The target is a peptidyl-prolyl cis-trans isomerase.

Target sequence: MRSVLILALSAAPAFATGLEIDVAGEANGTIVVDLFDDVAPQHVERITELAEEGAYDGVAFHRVIDGFMAQTGDVECGAPGATCPAGTGGSDLPNVPAEFSDLSFERGVVGMARTQDPNSANSQFFIMFAPGTFLDGEYTVVGEVTSGMDVVDDIKRGQGQSGAVAGEPDRMTEVRVTE

Starting binder: ETRILKIVRAWLEEVAEKYKIPQWGVENVISFLSEKMGGSQDKEELLKYMEEYPDMAPELAPVLKREAGKLEELL

This is the structural model for those sequences.
């Protein structure tokens, strides 16, 4: 008389969401990133949405500070042919609220860039060259590099106080979401 | 390096030890202030530029804000 259709929410295996980032310029190769969707679900959703739309394709590593981090992901002002200063832009999507955690900013950790407002993240992210534990609890950890830190280490360094890259930057020629 | 910047550097070195800020962070703040101050020893100009620094590099802002009162006492 009663068919109980139990929707087995078979636990889809928890697939590790990631990125494959092809880099060209002075640095050449592929960076593989594991994204922490359990730690920073809104940030991971933002990054994967933009990657799937092709918004990161061609985007510069525009701010690179030796001994600190390499920053990229300005889909507006870091894109090829952009006329605005790289680092000043983002996507048309709303800013992402902070998703702070107890994870530490060690070498190879990927963090989400922001202004002084902790809820101002949008599309930009950075990869740590070295430990930066002063960032712990102040910035959102979104993932870590699992392969290609040698490529990261080769990224062209910026100059001056800002770390802005002069001349031709390295670029993410393609960014692919993996599962 | 000016006398006022030597005071700031000593403060930054203590802050950097406390919060494990690498030397690049100390040098970055000092380089910024040196450029903005242009040899000035004016305390009020220094404090103004310290408030502007986070706009250039927001990553140090939380720590610098937390410790700013001690700098003002040293000046």

All structures and binding effects described here were computed rather than measured.

The first candidate, W24Y, gave a large predicted loss. Trp24, on the binder's second helix, had rested against the target's Ile65 and Phe68, and with tyrosine no reliable complex emerged. The smaller, more polar ring probably could not cover this hydrophobic patch as the indole did.

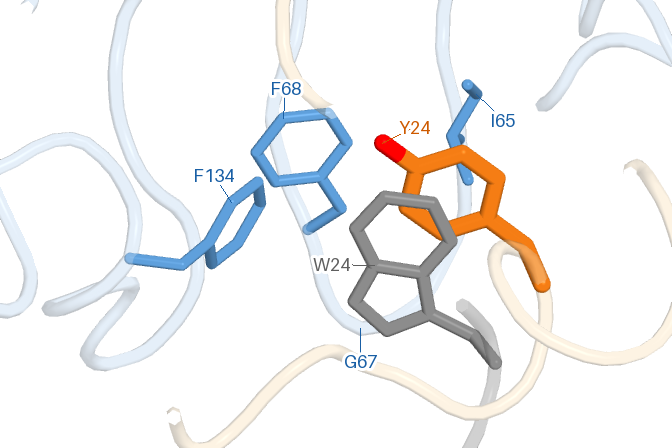
W24Y, with the old side chain in gray, the new one in orange, and target Ile65, Gly67, Phe68 and Phe134 in blue. The close-ups each come from a single predicted structure, whose polar contacts are dashed; the text follows the consensus of the predictions, so the two can differ.

With M56F/L60F, predicted affinity decreased. Binder position 56, in helix 3, still met the target's Gln161 and Ser162, and position 60, in helix 4, still met its Phe134. The rigid rings may have fitted less well, but the unchanged partners gave no clue as to which was responsible.

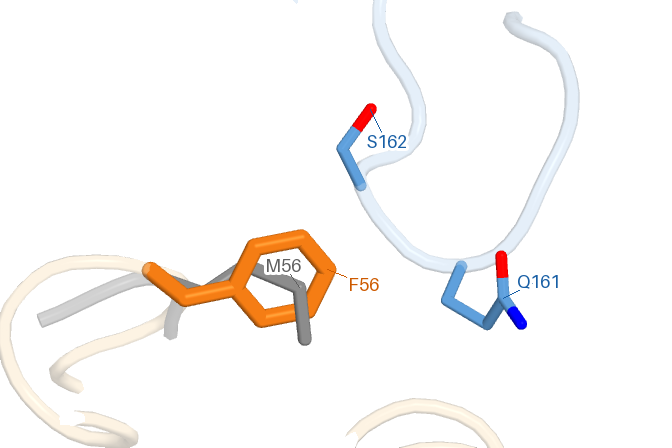
M56F beside target Gln161 and Ser162.

G69E left predicted affinity essentially unchanged. Neither residue at this helix 4 position made lasting contact with the target, and the starting design remained the current lead.

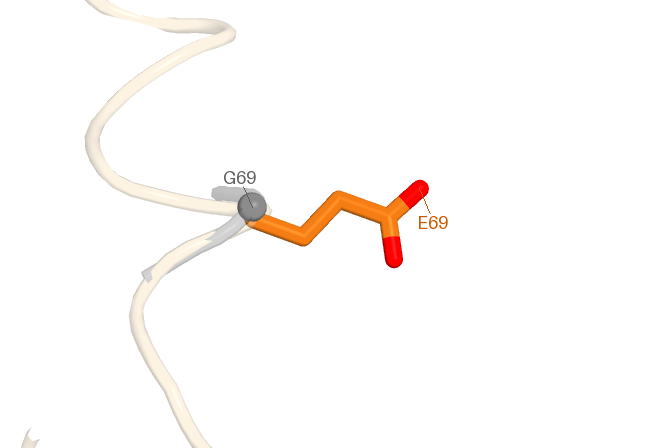
G69E, with no target residue near enough to be drawn.

E59K was predicted to destabilize the complex severely. From a binder loop, Glu59 had formed a salt bridge with target Arg63, lain against Phe68, Leu135 and Tyr139, and hydrogen-bonded to Tyr139 through its backbone. The lysine variant could not be placed with confidence, plausibly because a positive charge now faced the arginine.

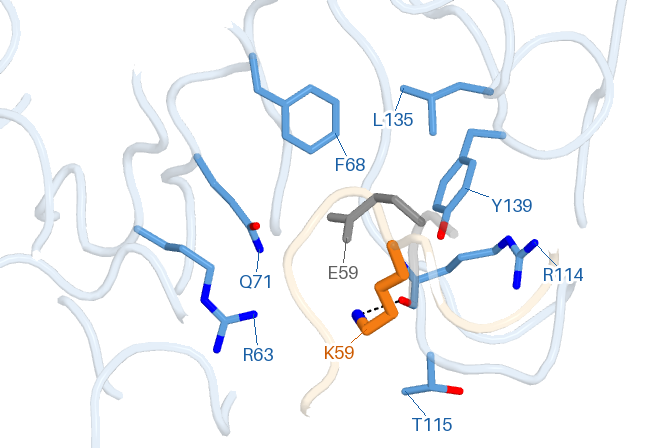
E59K among target Arg63, Phe68, Leu135 and Tyr139.

The predicted effect of Y19F/P62K was strongly negative. Binder Tyr19, in helix 1, had only grazed the target's Thr133 and Phe134, while Pro62, in helix 4, had sat against target Glu138. No dependable binding mode remained, and this candidate alone could not separate the changes.

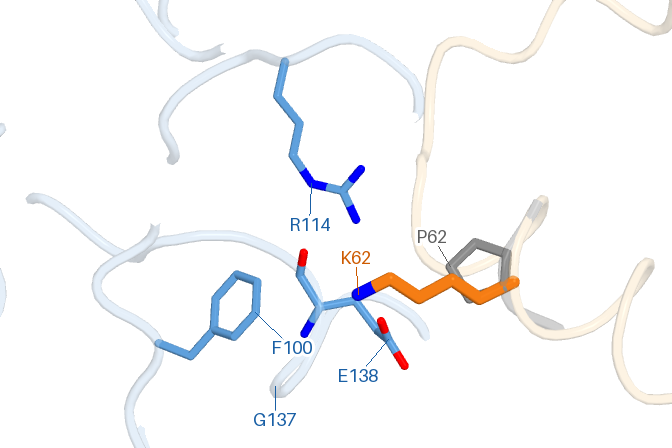
P62K overlaid on the earlier design's pose, near target Phe100, Arg114, Gly137 and Glu138.

P62K by itself also produced a large predicted loss and an uncertain placement, so Y19F was not needed for the damage. The compact, rigid proline may have shaped the start of helix 4 to suit the surface around target Glu138.

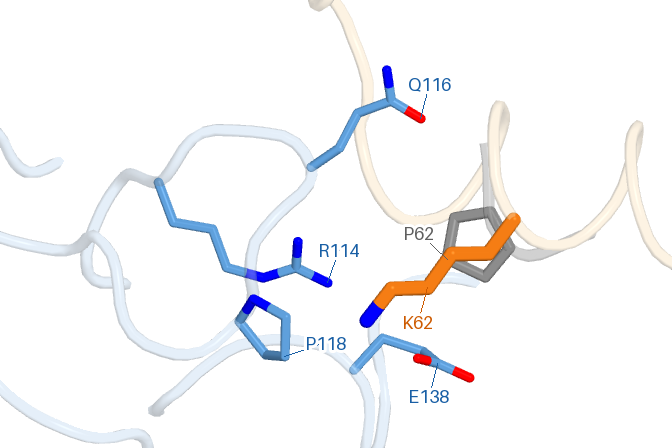
P62K overlaid on the earlier design's pose, near target Arg114, Gln116, Pro118 and Glu138.

Predicted affinity fell sharply with E59M/R66V. The changes removed the charges behind the binder's salt bridges, from Glu59 to target Arg63 and from Arg66 to target Glu138, and no convincing complex was found. Hydrophobic side chains apparently could not stand in for that pairing, although their separate costs were unresolved.

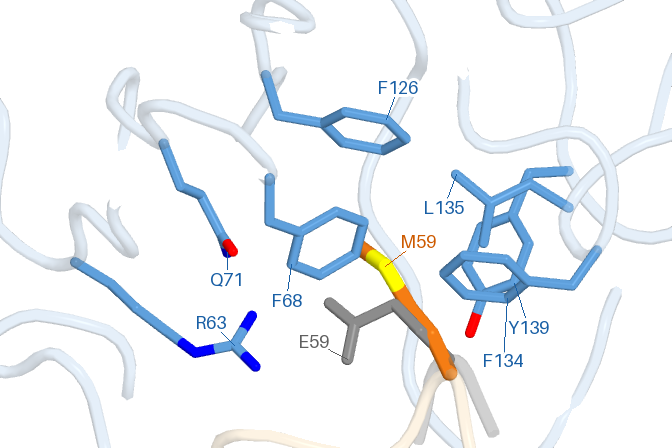
E59M among target Arg63, Phe68, Leu135 and Tyr139.

R66E brought a predicted loss. This helix 4 position gave up its salt bridge to target Glu138, and the neighbouring binder Lys65 lost its hydrogen bond to target Gln116. Placing one carboxylate near another probably loosened this stretch of the helix from the target.

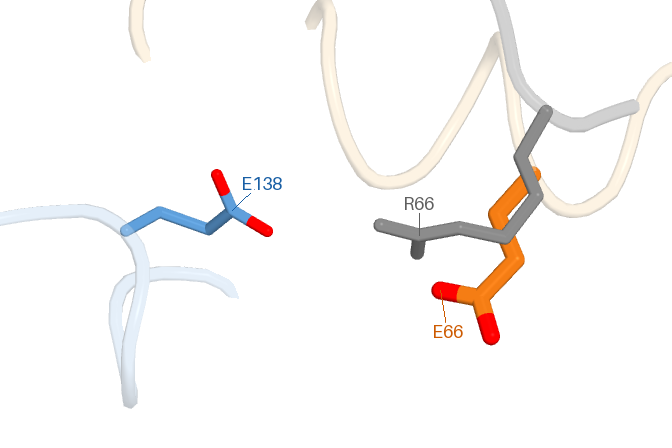
R66E near target Glu138.

For S31N/P62K the predicted effect was negative. Binder Ser31, in helix 2, had only brushed target Gln161, whereas Asn31 hydrogen-bonded to it through its backbone. Lys62 formed a salt bridge with target Glu138, and binder Ala61 met target Gln116. However, the binder's Arg66 lost its own bridge to Glu138, and its Asp55 and Lys65 lost their hydrogen bonds to Gln116. S31N seemed to soften the cost of P62K, but the new pairing came at the expense of existing ones.

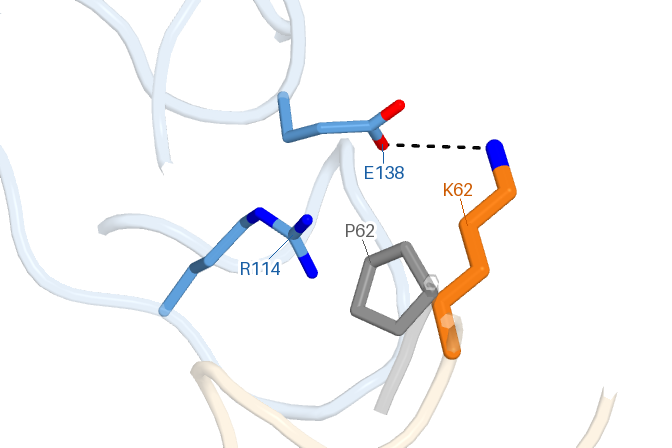
P62K beside target Arg114 and Glu138.

L60E/P62N was predicted to destabilize the complex greatly. Binder Leu60 had leaned on target Phe134, and Pro62 on target Glu138; their replacements yielded no trustworthy arrangement. A charge against the aromatic ring, the removal of the proline, or both could have been responsible.

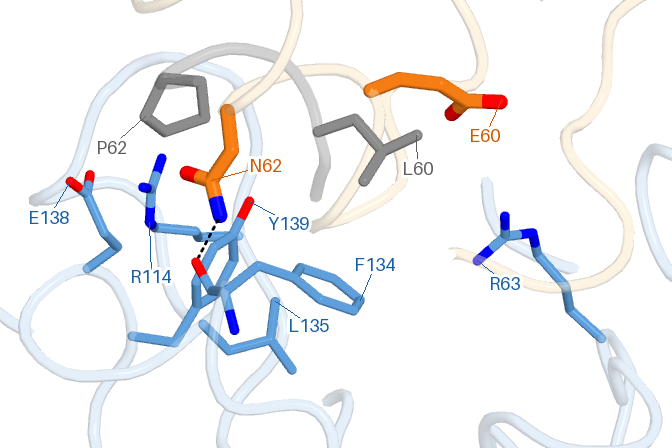
L60E/P62N with target Arg63, Arg114, Phe134, Glu138 and Tyr139.

I21E led to a large predicted loss. Ile21, in the loop after the binder's first helix, had also pressed against target Phe134, and the glutamate variant found no well-defined position. Burying a carboxylate there would likely cost its hydration while offering little hydrophobic contact.

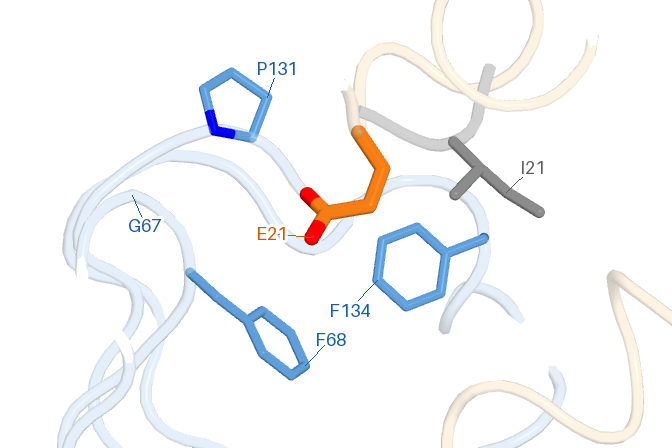
I21E with target Gly67, Phe68, Pro131 and Phe134.

With K20G/G69E, predicted affinity increased, and this candidate became the current lead. Binder position 20 still only skimmed the target's Thr133 and Phe134, and position 69 still had no steady partner. Elsewhere, binder Trp24 gained a hydrogen bond to the backbone of target Gly67, and Ala61 settled against target Gln116. Since G69E alone had been neutral, K20G was the likelier cause, perhaps because glycine let the loop adopt a better-fitting conformation.

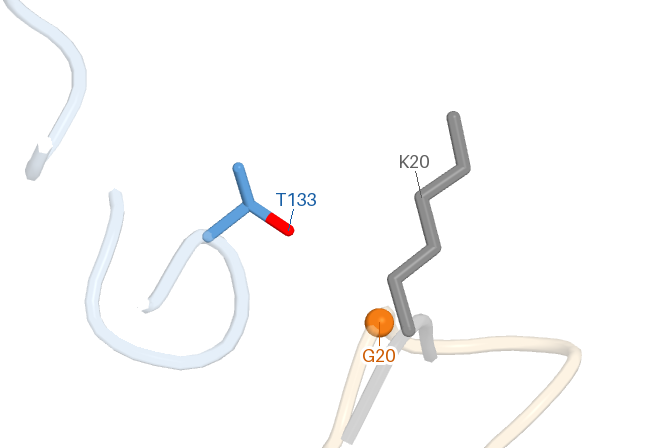
K20G near target Thr133.

On this new background, L60F had a strongly negative predicted effect. Leucine had fitted against target Phe134, but with phenylalanine the binder could not be docked reliably, suggesting limited room for a ring. Why the earlier M56F/L60F cost less was unclear, as both the background and position 56 differed.

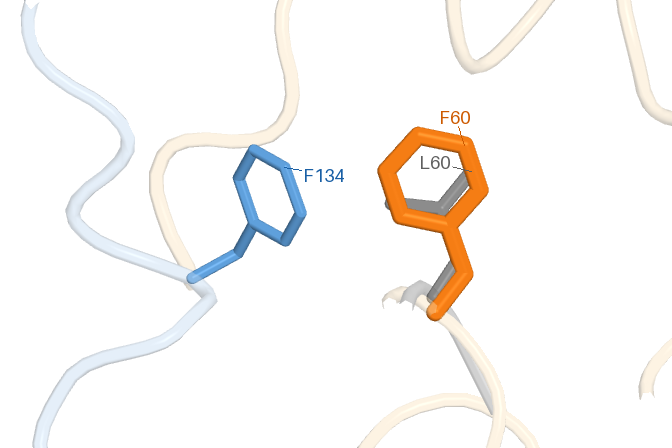
L60F beside target Phe134.

A57M gave a large predicted gain and was carried forward. Alanine, in the loop between binder helices 3 and 4, had scarcely reached target Arg63. Methionine extended to target Ile65, and binder Phe32 came into contact with target Gln161. The long, flexible side chain probably filled unused space on the hydrophobic patch that Trp24 already partly covered.

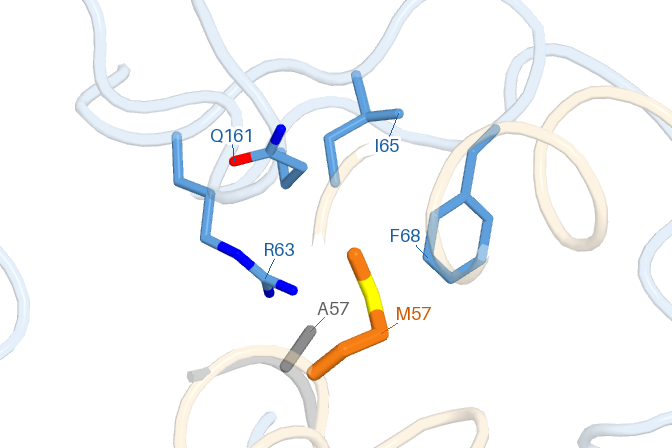
A57M among target Arg63, Ile65, Phe68 and Gln161.

L60Y decreased predicted affinity steeply. Tyrosine still touched target Phe134, but binder Trp24 lost its contact with that ring, and the binder's Ser31 and Phe32 no longer lay against target Gln161. As with phenylalanine, the bulkier side chain seemed a poor fit, here possibly displacing helix 2.

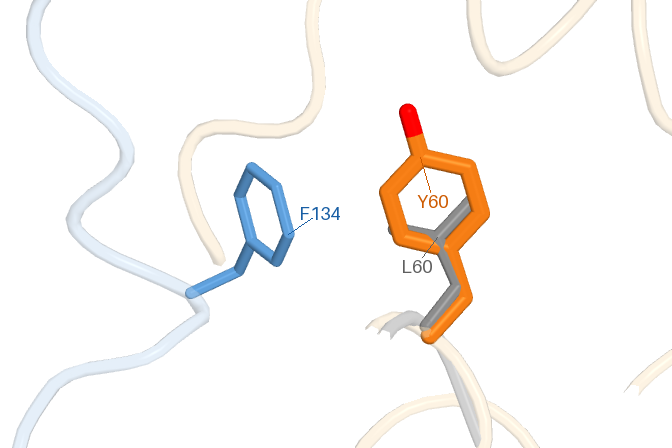
L60Y beside target Phe134.

G20A/E59D was predicted to destabilize the complex. Asp59 kept the salt bridge to target Arg63, the contact with Phe68 and the backbone hydrogen bond to Tyr139, but no longer packed against Leu135 or Tyr139. Ala20 remained peripheral, while binder Tyr19 lost a main-chain hydrogen bond with target Phe134 and binder Ala61 left target Gln116. Either the shorter acid or the less flexible loop could have contributed.

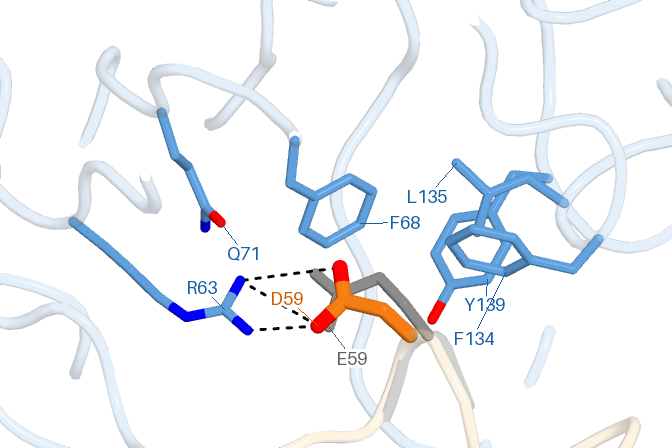
E59D among target Arg63, Phe68, Leu135 and Tyr139.

F32I resulted in a predicted loss. Isoleucine maintained the contact with target Gln161, but along binder helix 2, Asn28 and Ser31 lost their packing against that residue, and Trp24 slipped off target Ile65. The larger ring may have helped seat the whole helix.

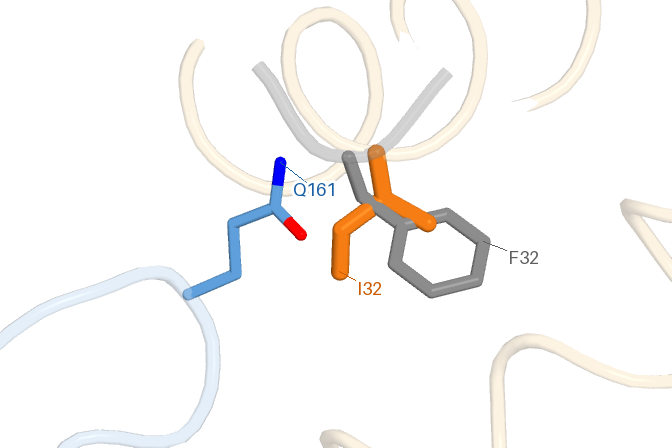
F32I beside target Gln161.

The predicted effect of P54Y was positive, and the change joined the current lead. Proline, in binder helix 3, had rested on target Gln116, which tyrosine only just reached. Elsewhere, the backbone of binder Tyr19 gained a hydrogen bond to target Thr133. The local contacts did not explain the gain, although a small shift of the binder was possible.

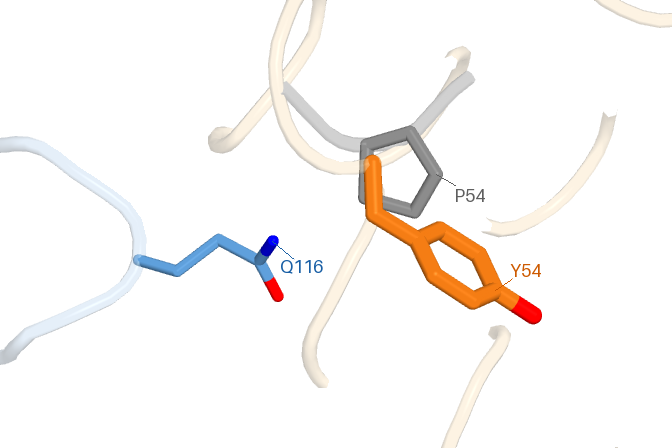
P54Y near target Gln116.

That candidate was the best overall, carrying K20G/P54Y/A57M/G69E, with a confidently modelled interface and a large predicted gain over the start.

Final binder: ETRILKIVRAWLEEVAEKYGIPQWGVENVISFLSEKMGGSQDKEELLKYMEEYYDMMPELAPVLKREAEKLEELL

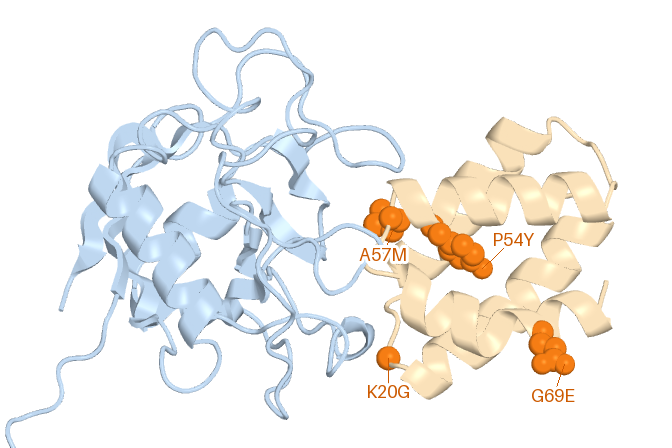
The final complex, with the target in pale blue, the binder in pale orange, and the side chains that differ from the start as orange spheres.

Taken together, the predictions favored a binder that covered the target's Ile65, Phe68 and Phe134 with well-fitted hydrophobic side chains: isoleucine at 21, tryptophan at 24, methionine at 57 and leucine at 60. Beside this patch they favored complementary charges, with binder Glu59 pairing with target Arg63 while reaching Leu135 and Tyr139, and binder Arg66 pairing with target Glu138. They also preferred the binder's Pro62, Phe32 and Tyr54, and probably Gly20, perhaps for how these positioned their neighbours. In the final model, binder Asn28, Ser31 and Glu35 hydrogen-bonded to target Gln161, and Asp55 and Lys65 to target Gln116, though none of these was changed alone. The predictions disfavored aromatic rings at binder position 60, an acid at 21, tyrosine at 24, isoleucine at 32, lysine at 62, and reversed charges at 59 or 66.